Q: The target is a PqqD family protein from Parvularculaceae, possibly just one domain of it, and the binder is a nanobody. Both are numbered sequentially along the chain.

Target: MYVVPDRVVAAPVPEGVAILNTQTNRYYTLNSVGEYIWRGLCDGQTSDVIIAGLAETYDVEASRAEADLSALLSQLENAGLIAQSNEPA

Starting nanobody: QVQLQESGGGLVQAGGSLRLSCAASGSTSSIFYMGWYRQAPGKEREFVAGIDRYGTTNYADSVKGRFTISRDNDTVYLQMNSLKPEDTAVYYCAASNSNLFVDEPDFDYWGQGTQVTVSS

Co-folded model of the target and the binder:
Amino acid sequence: MYVVPDRVVAAPVPEGVAILNTQTNRYYTLNSVGEYIWRGLCDGQTSDVIIAGLAETYDVEASRAEADLSALLSQLENAGLIAQSNEPA
Amino acid sequence: QVQLQESGGGLVQAGGSLRLSCAASGSTSSIFYMGWYRQAPGKEREFVAGIDRYGTTNYADSVKGRFTISRDNDTVYLQMNSLKPEDTAVYYCAASNSNLFVDEPDFDYWGQGTQVTVSS
């Protein structure tokens, strides 16, 4: 499960969403389906829920949605915009 | 490599319509996102509209309800209705292999631009 750290702030822009990592002072922009995925992460949705929502909302194969999500999660994690949470239930 | 070629620009009276096209050629299977930017004289380049491979669209507030972006594989279209003199600009097609940009959006590929002139 991924979480958005408190050090990360986001604001809407015409192209989608602008995201600031306040720890590094680096700024990023997500657009299109990347914004959809980001909002799901902010709402605390799991990868499975986000994948299902993508497939249903955009009428795409679940395997395509999974691949696109996996790629974006890696980019977001490498930028410090999300972190994994492995806390036991 | 990807090349982008715009077409459809021209002179039109206020209230009129134009349809811009942008054809991508080359290594196009990697393109995730295509869009349009414009630059008016004396102004900074601004986002107009974008569309990804899922068909998800984004529009600048100034064009919402008047412009429609659509995509057919590697060709993107911008239908511009109810044109105003302030829409006068050079319109640039842009494409990116991803939708996460560092700092400002900096697309991997840009067209040369097509002039749109709206007379009153």
């Amino acid at each position: 499960m991924y979480v958005v750290p408190d050090r990360v702030v986001a604001a809407p822009v015409p192209e989608g969403v602008a995201i600031l990592n306040t720890q590094t002072n680096r700024y990023y922009t997500l657009n299109s389906v990347g914004e959809y995925i980001w909002r799901g992460l902010c709402d605390g949705q799991t990868s499975d829920v986000i994948i299902a929502g993508l497939a249903e909302t955009y009428d795409v194969e679940a395997s395509r949605a999974e691949a696109d999500l996996s790629a974006l999660l890696s980019q977001l994690e490498n930028a410090g915009l999300i972190a994994q949470s492995n806390e036991p239930a | 490599q990807v090349q982008l070629q715009e077409s459809g620009g021209g002179l039109v009276q206020a209230g009129g319509s134009l349809r811009l096209s942008c054809a991508a050629s080359g290594s196009t299977s990697s393109i995730f996102y295509m869009g349009w930017y414009r630059q008016a004289p004396g102004k900074e380049r601004e986002f107009v509209a974008g569309i990804d491979r899922y068909g998800t669209t984004n529009y600048a507030d100034s064009v919402k309800g008047r412009f429609t972006i659509s995509r057919d594989n590697d060709t993107v279209y911008l239908q511009m209705n109810s044109l105003k003199p302030e829409d006068t600009a050079v319109y640039y097609c842009a494409a990116s292999n991803s939708n996460l940009f560092v700092d400002e959006p900096d697309f991997d590929y840009w067209g040369q631009g097509t002039q749109v002139t709206v007379s009153s």

Where do they meet?

A: The site combines a target strand, Y27 to L30, with helical surface that includes V33, Y58, D68 and Q75. The binder's CDR3 pairs with the strand, while CDR1 and CDR2 lie against the helices. Every structure and outcome here is computed rather than measured. Each variant is compared with its parent, the best design so far.

Q: Would you expect Y54D/L100S to loosen the binder's hold?

A: Yes, the predicted hold loosens. Binder Y54 packs against target V33, Y58, V60 and D68 and hydrogen-bonds to D68, while binder L100 rests on target Y28, L30, Q75 and L76. Small polar replacements probably cannot cover these largely hydrophobic patches, and no reliable pose emerges.

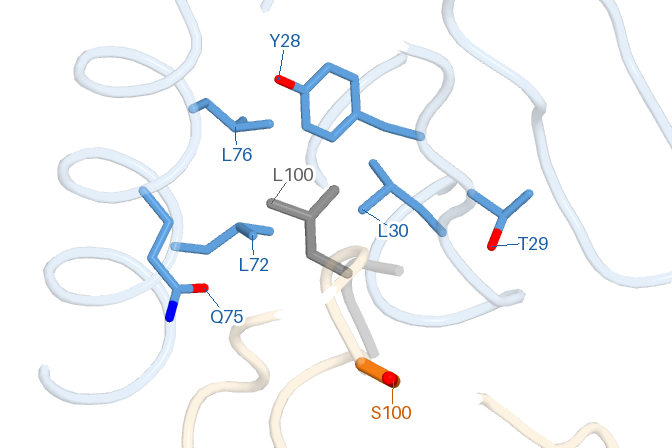
L100S beside target Y28, L30, Q75 and L76, with the old side chain gray, the new one orange and target residues blue. Here and below, any dashes link polar atoms that lie close in one sampled model; some don't hold up in repeat predictions, and the text doesn't count them.

Q: Should I51L/Y54A bind worse than the parent?

A: Yes, worse in the model, with no dependable placement. Binder I51 has no steady target contact, so losing the tyrosine's ring and hydroxyl is the likelier cause.

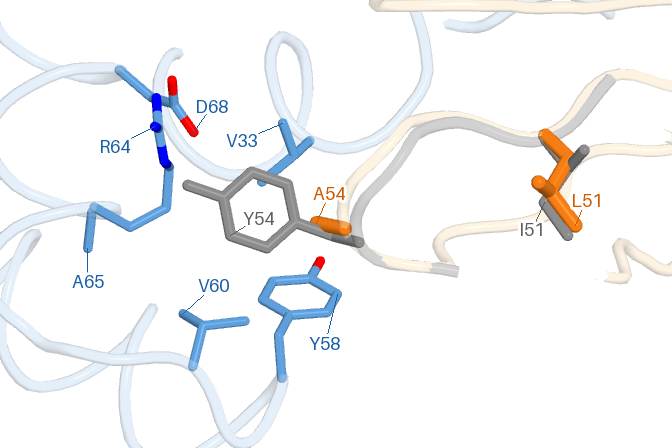
I51L/Y54A laid onto the parent's pose, near target V33, Y58, V60 and D68.

Q: How does T56V/D103P look for binding?

A: Unremarkable, with predicted binding about unchanged. Valine keeps the threonine's contact with target S32 and adds target Y58. Proline, lacking an amide hydrogen, loses the backbone hydrogen bond to target Y27 and only grazes the strand. A gain and a loss may cancel.

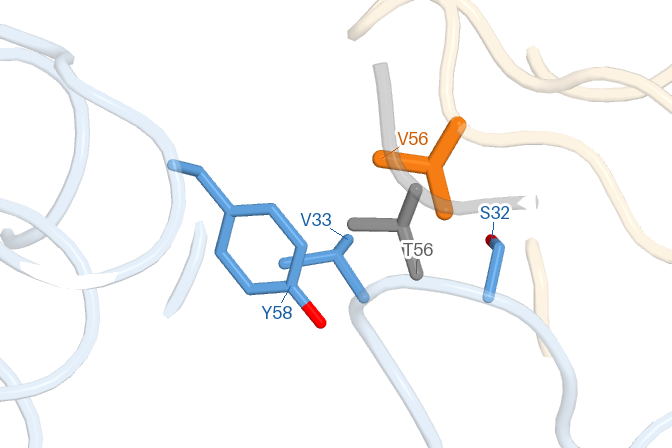
T56V with target S32, V33 and Y58.

Q: Does Y54M/T56M improve binding, or is it a liability?

A: It's a predicted liability, and the pose becomes uncertain. Methionine is hydrophobic but offers neither a flat ring nor a hydroxyl for target D68. The second methionine may also be too long beside target S32.

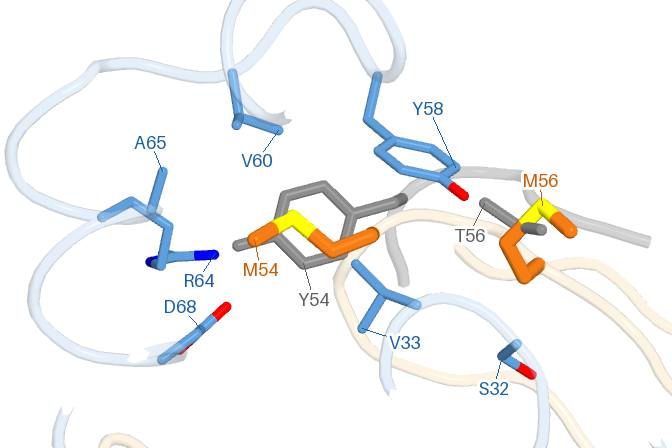
Y54M/T56M near target S32, V33, Y58 and D68.

Q: Would F101L/D103S strengthen the grip?

A: No, the computed grip weakens. Binder F101 and D103 pair with target T29 and Y27 through backbone hydrogen bonds. Leucine and serine could in principle keep those, so the contacts don't explain why the variant finds no clear pose.

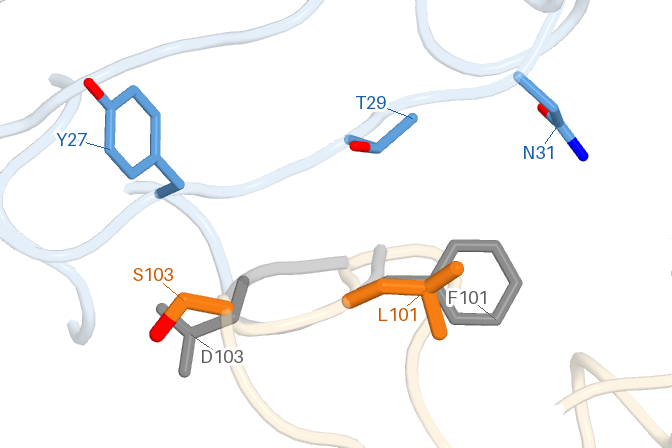
F101L/D103S beside target Y27, T29 and N31.

Q: Would you expect D52N/T56L to loosen the hold?

A: Yes, it is predicted to loosen, leaving no trustworthy pose. Both parent residues touch target S32, and binder D52 hydrogen-bonds to the backbone of target V33. Neutral asparagine may accept that bond less well, or leucine may crowd the spot.

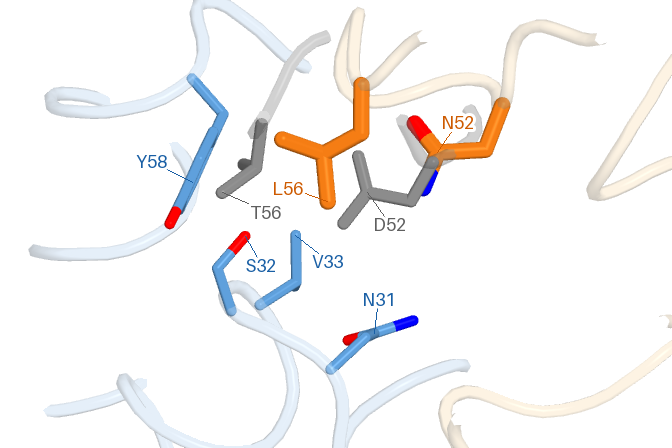
D52N/T56L near target N31, S32, V33 and Y58.

Q: Should Y54F/N99F bind worse than the parent?

A: Yes, it is expected to, and its placement is unresolved. Y54F keeps the ring but removes the hydroxyl that bonds to target D68. N99F puts a bulky ring where asparagine bonds to the backbone of target N31. Either could be responsible.

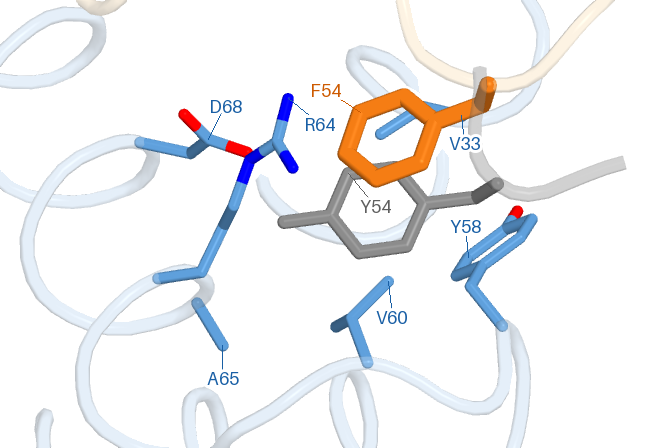
Y54F among target V33, Y58, V60 and D68.

Q: How does N97G/N99I look?

A: Promising: predicted binding improves. Isoleucine gives up the bond to target N31 but packs against target D68 and L72, and the backbones of binder I99 and L100 both gain hydrogen bonds to target Q75. Position 97, previously without steady contact, now brushes Q75. Hydrophobic packing and a glycine that lets the loop settle may both help. This becomes the parent.

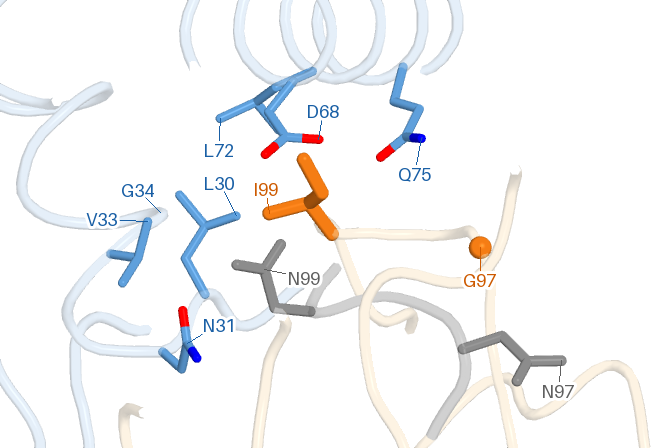
N97G/N99I with target N31, D68, L72 and Q75.

Q: Does F32H/L100T improve binding, or is it a liability?

A: A liability in the prediction, with no convincing pose. Binder F32 lies against target V33 and D68, and binder L100 now reaches target L81 as well as its earlier partners. Both replacements are smaller and more polar, which probably suits these nonpolar contacts poorly.

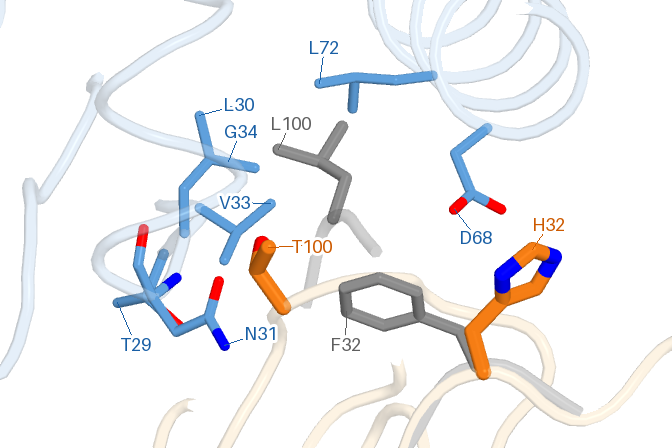
F32H/L100T laid onto the parent's pose, near target L30, V33, D68 and L72.

Q: Would S96T/D103E strengthen the grip?

A: Yes, the modelled grip strengthens. Binder position 96 has no steady target contact either way. Glutamate packs against target Y27, where aspartate made hydrogen bonds to the backbone. Its extra methylene may suit the ring, or threonine may steady the loop. Both replacements carry forward.

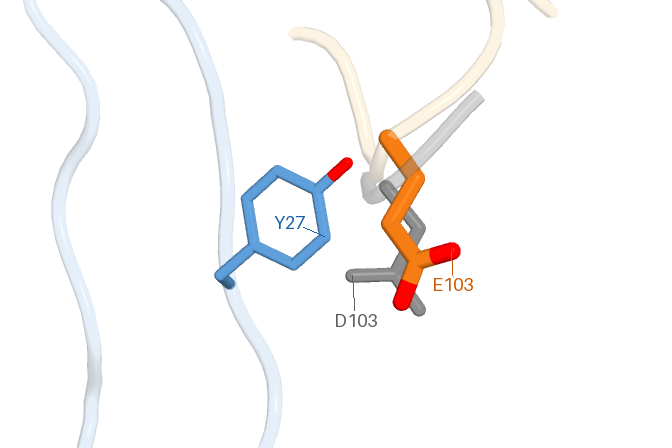
D103E beside target Y27.

Q: Would you expect Y54R/E103D to loosen the hold?

A: Yes, the predicted hold loosens drastically, and no credible pose remains. Arginine might pair with target D68, but it brings charge against target V33 and V60. Returning to aspartate also shortens the side chain lying on target Y27.

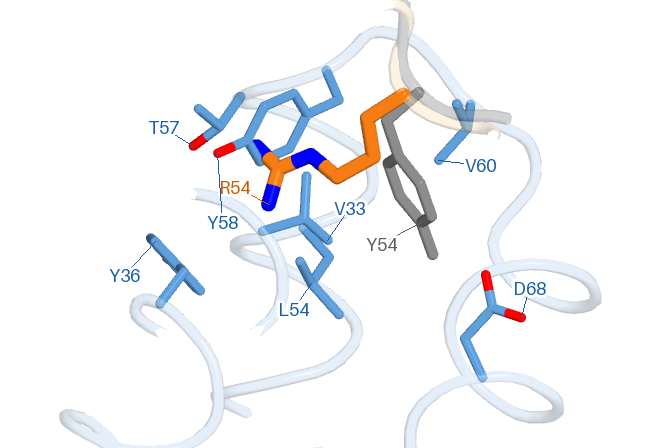
Y54R laid onto the parent's pose, near target V33, Y58, V60 and D68.

Q: Should F32Y/E103Y bind worse than the parent?

A: Yes, far worse by prediction. Binder F32 packs on target V33, whereas tyrosine only skims target N31, V33, G34 and D68, perhaps because its hydroxyl doesn't fit. Binder Y103 still packs on target Y27, so the visible loss is at 32, though neither replacement is isolated.

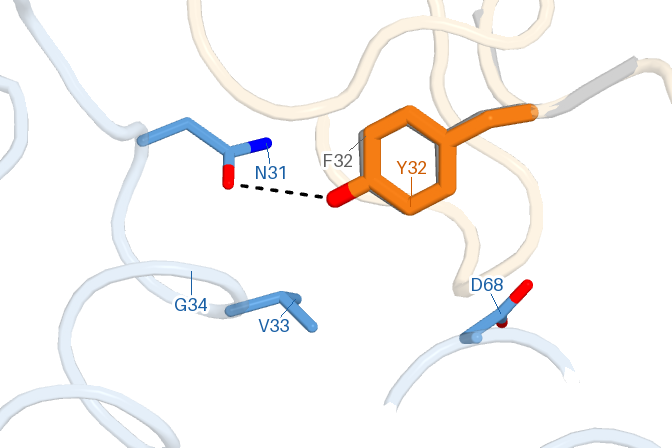
F32Y with target N31, V33, G34 and D68.

Q: How does T56V/V102P look?

A: Very promising: computed binding improves greatly. Valine keeps the threonine's light contacts with target N31, S32 and V33 and adds one with target Y58. Proline packs on target Y28, as binder V102 does. Such small contact changes don't explain the gain, but proline may stiffen CDR3 in its strand-pairing shape. T56V gives no net gain alongside D103P, which hints at a role for P102 without proving it. This is the new parent.

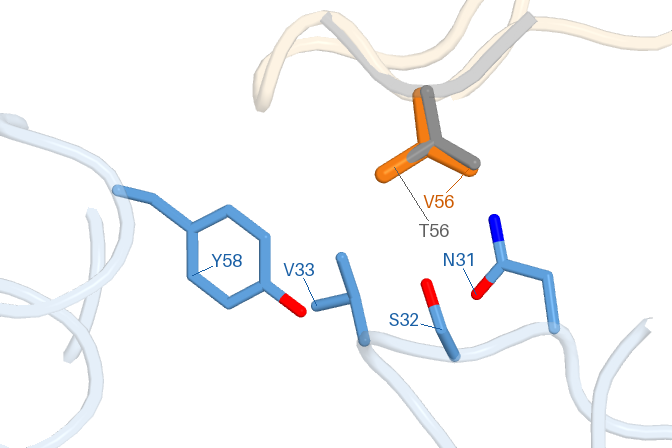
T56V beside target N31, S32, V33 and Y58.

Q: Does N58G/S98L improve binding, or is it a liability?

A: Neither; it's about neutral in the model. Glycine drops a faint contact with target E15, and leucine, like serine, merely brushes target Q75. Binder F32 gains packing on target D68, while binder E103 loses a backbone hydrogen bond that it makes to target Y27 in this parent. Both replaced positions seem peripheral, and the parent stays.

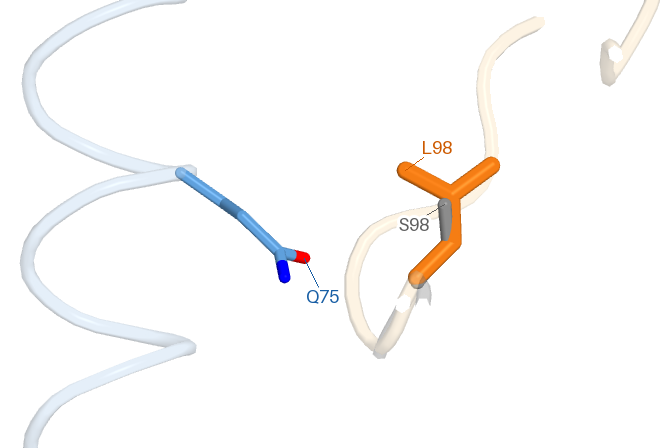
S98L near target Q75.

Q: Would F101L/D108P strengthen the grip?

A: No, the predicted grip weakens. Leucine keeps the backbone hydrogen bond to target T29, and binder position 108 has no steady target contact before or after. The contacts offer no explanation, though proline might distort the base of CDR3.

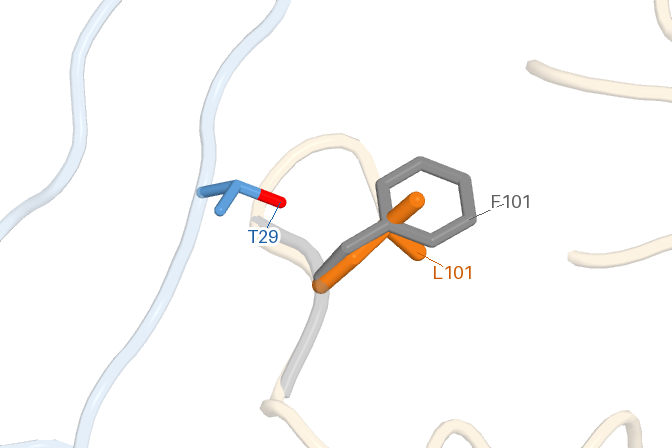
F101L beside target T29.

Q: Would you expect Y54I/L100P to loosen the hold?

A: Yes, severely in the prediction, with no settled pose. Isoleucine cannot reproduce the tyrosine's hydrogen bond to target D68. Proline removes the leucine's reach toward target L30, L76 and L81, along with an amide hydrogen that may serve the bond to target Q75.

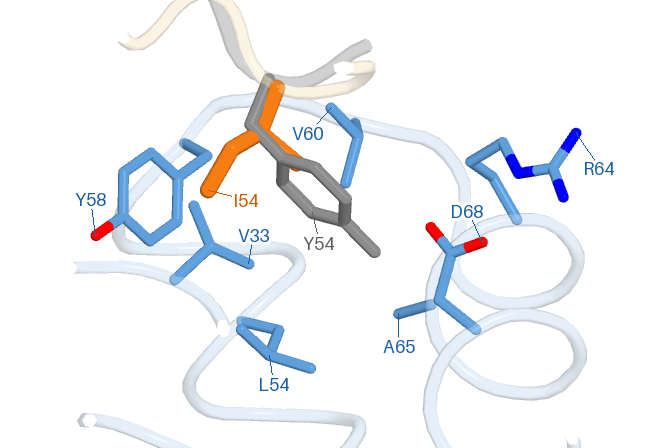
Y54I laid onto the parent's pose, near target V33, Y58, V60 and D68.

Q: Should S98L/F101L bind worse than the parent?

A: No, it is expected to bind about the same, so the parent stays. The light touch on target Q75 and the backbone bond to target T29 persist, and binder F32 again gains target D68. Leucine seems tolerable at 101 here, which casts suspicion on D108P in the previous F101L variant.

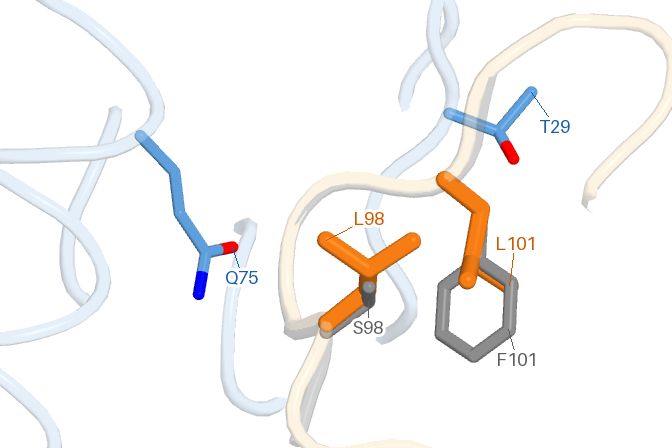
S98L/F101L with target T29 and Q75.

Q: How does N58D/I99Y look?

A: Very poor; predicted binding deteriorates sharply. Aspartate puts a negative charge near target E15, which asparagine only grazes. Tyrosine keeps the isoleucine's contacts and adds a hydrogen bond to target D68, which also gains a salt bridge with binder R53. But binder S29 loses its backbone bond to target R64, and binder F32 leaves target V33. Charge repulsion, or a large ring displacing CDR1, may outweigh the new bonds.

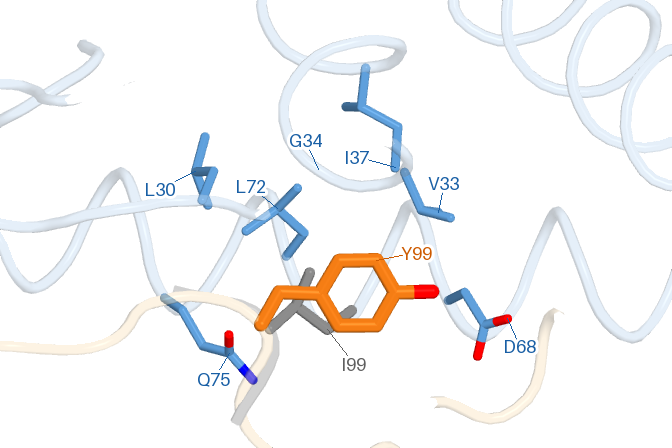
I99Y among target V33, D68, L72 and Q75.

Q: Which design comes out best overall?

A: The one carrying T56V/S96T/N97G/N99I/V102P/D103E. It is predicted to bind far better than the starting nanobody, with a confidently modelled interface.

Its sequence: QVQLQESGGGLVQAGGSLRLSCAASGSTSSIFYMGWYRQAPGKEREFVAGIDRYGVTNYADSVKGRFTISRDNDTVYLQMNSLKPEDTAVYYCAATGSILFPEEPDFDYWGQGTQVTVSS

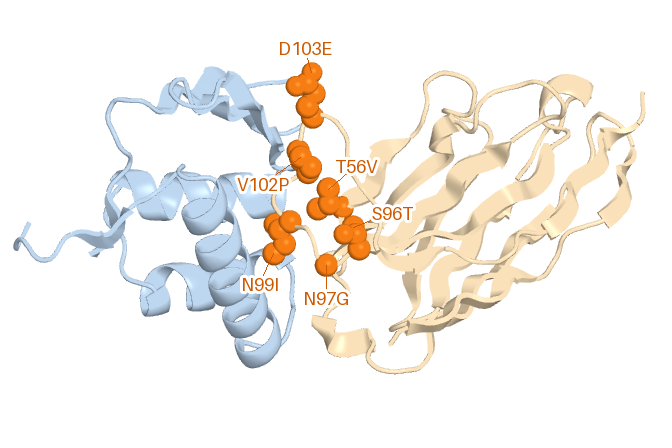
The whole final complex, with the target pale blue, the binder pale orange and side chains that differ from the start as orange spheres.

Q: What does this target want from a binder?

A: The predictions favor two anchors: tyrosine at binder position 54, covering target V33, Y58 and V60 while bonding to D68, and leucine at 100, filling the patch around target Y28, L30, L76 and L81. Every variant replacing either fares worse, although replacements always come in pairs, so individual credit is inferred.

They also favor a CDR3 whose backbone bonds to target Y27, T29 and Q75, with glycine at binder 97, a moderately sized hydrophobic residue such as isoleucine at 99, proline at 102 and glutamate at 103. Binder F32 on target V33 and binder D52 near target N31 appear worth keeping, and valine suits position 56. Binder positions 98 and 101 can take leucine in the final design.

The modelled results argue against shrinking or charging the anchors, polar rings at binder 32, long side chains at 56, aromatic bulk at 99, proline at 100 or 108, and negative charge facing target E15.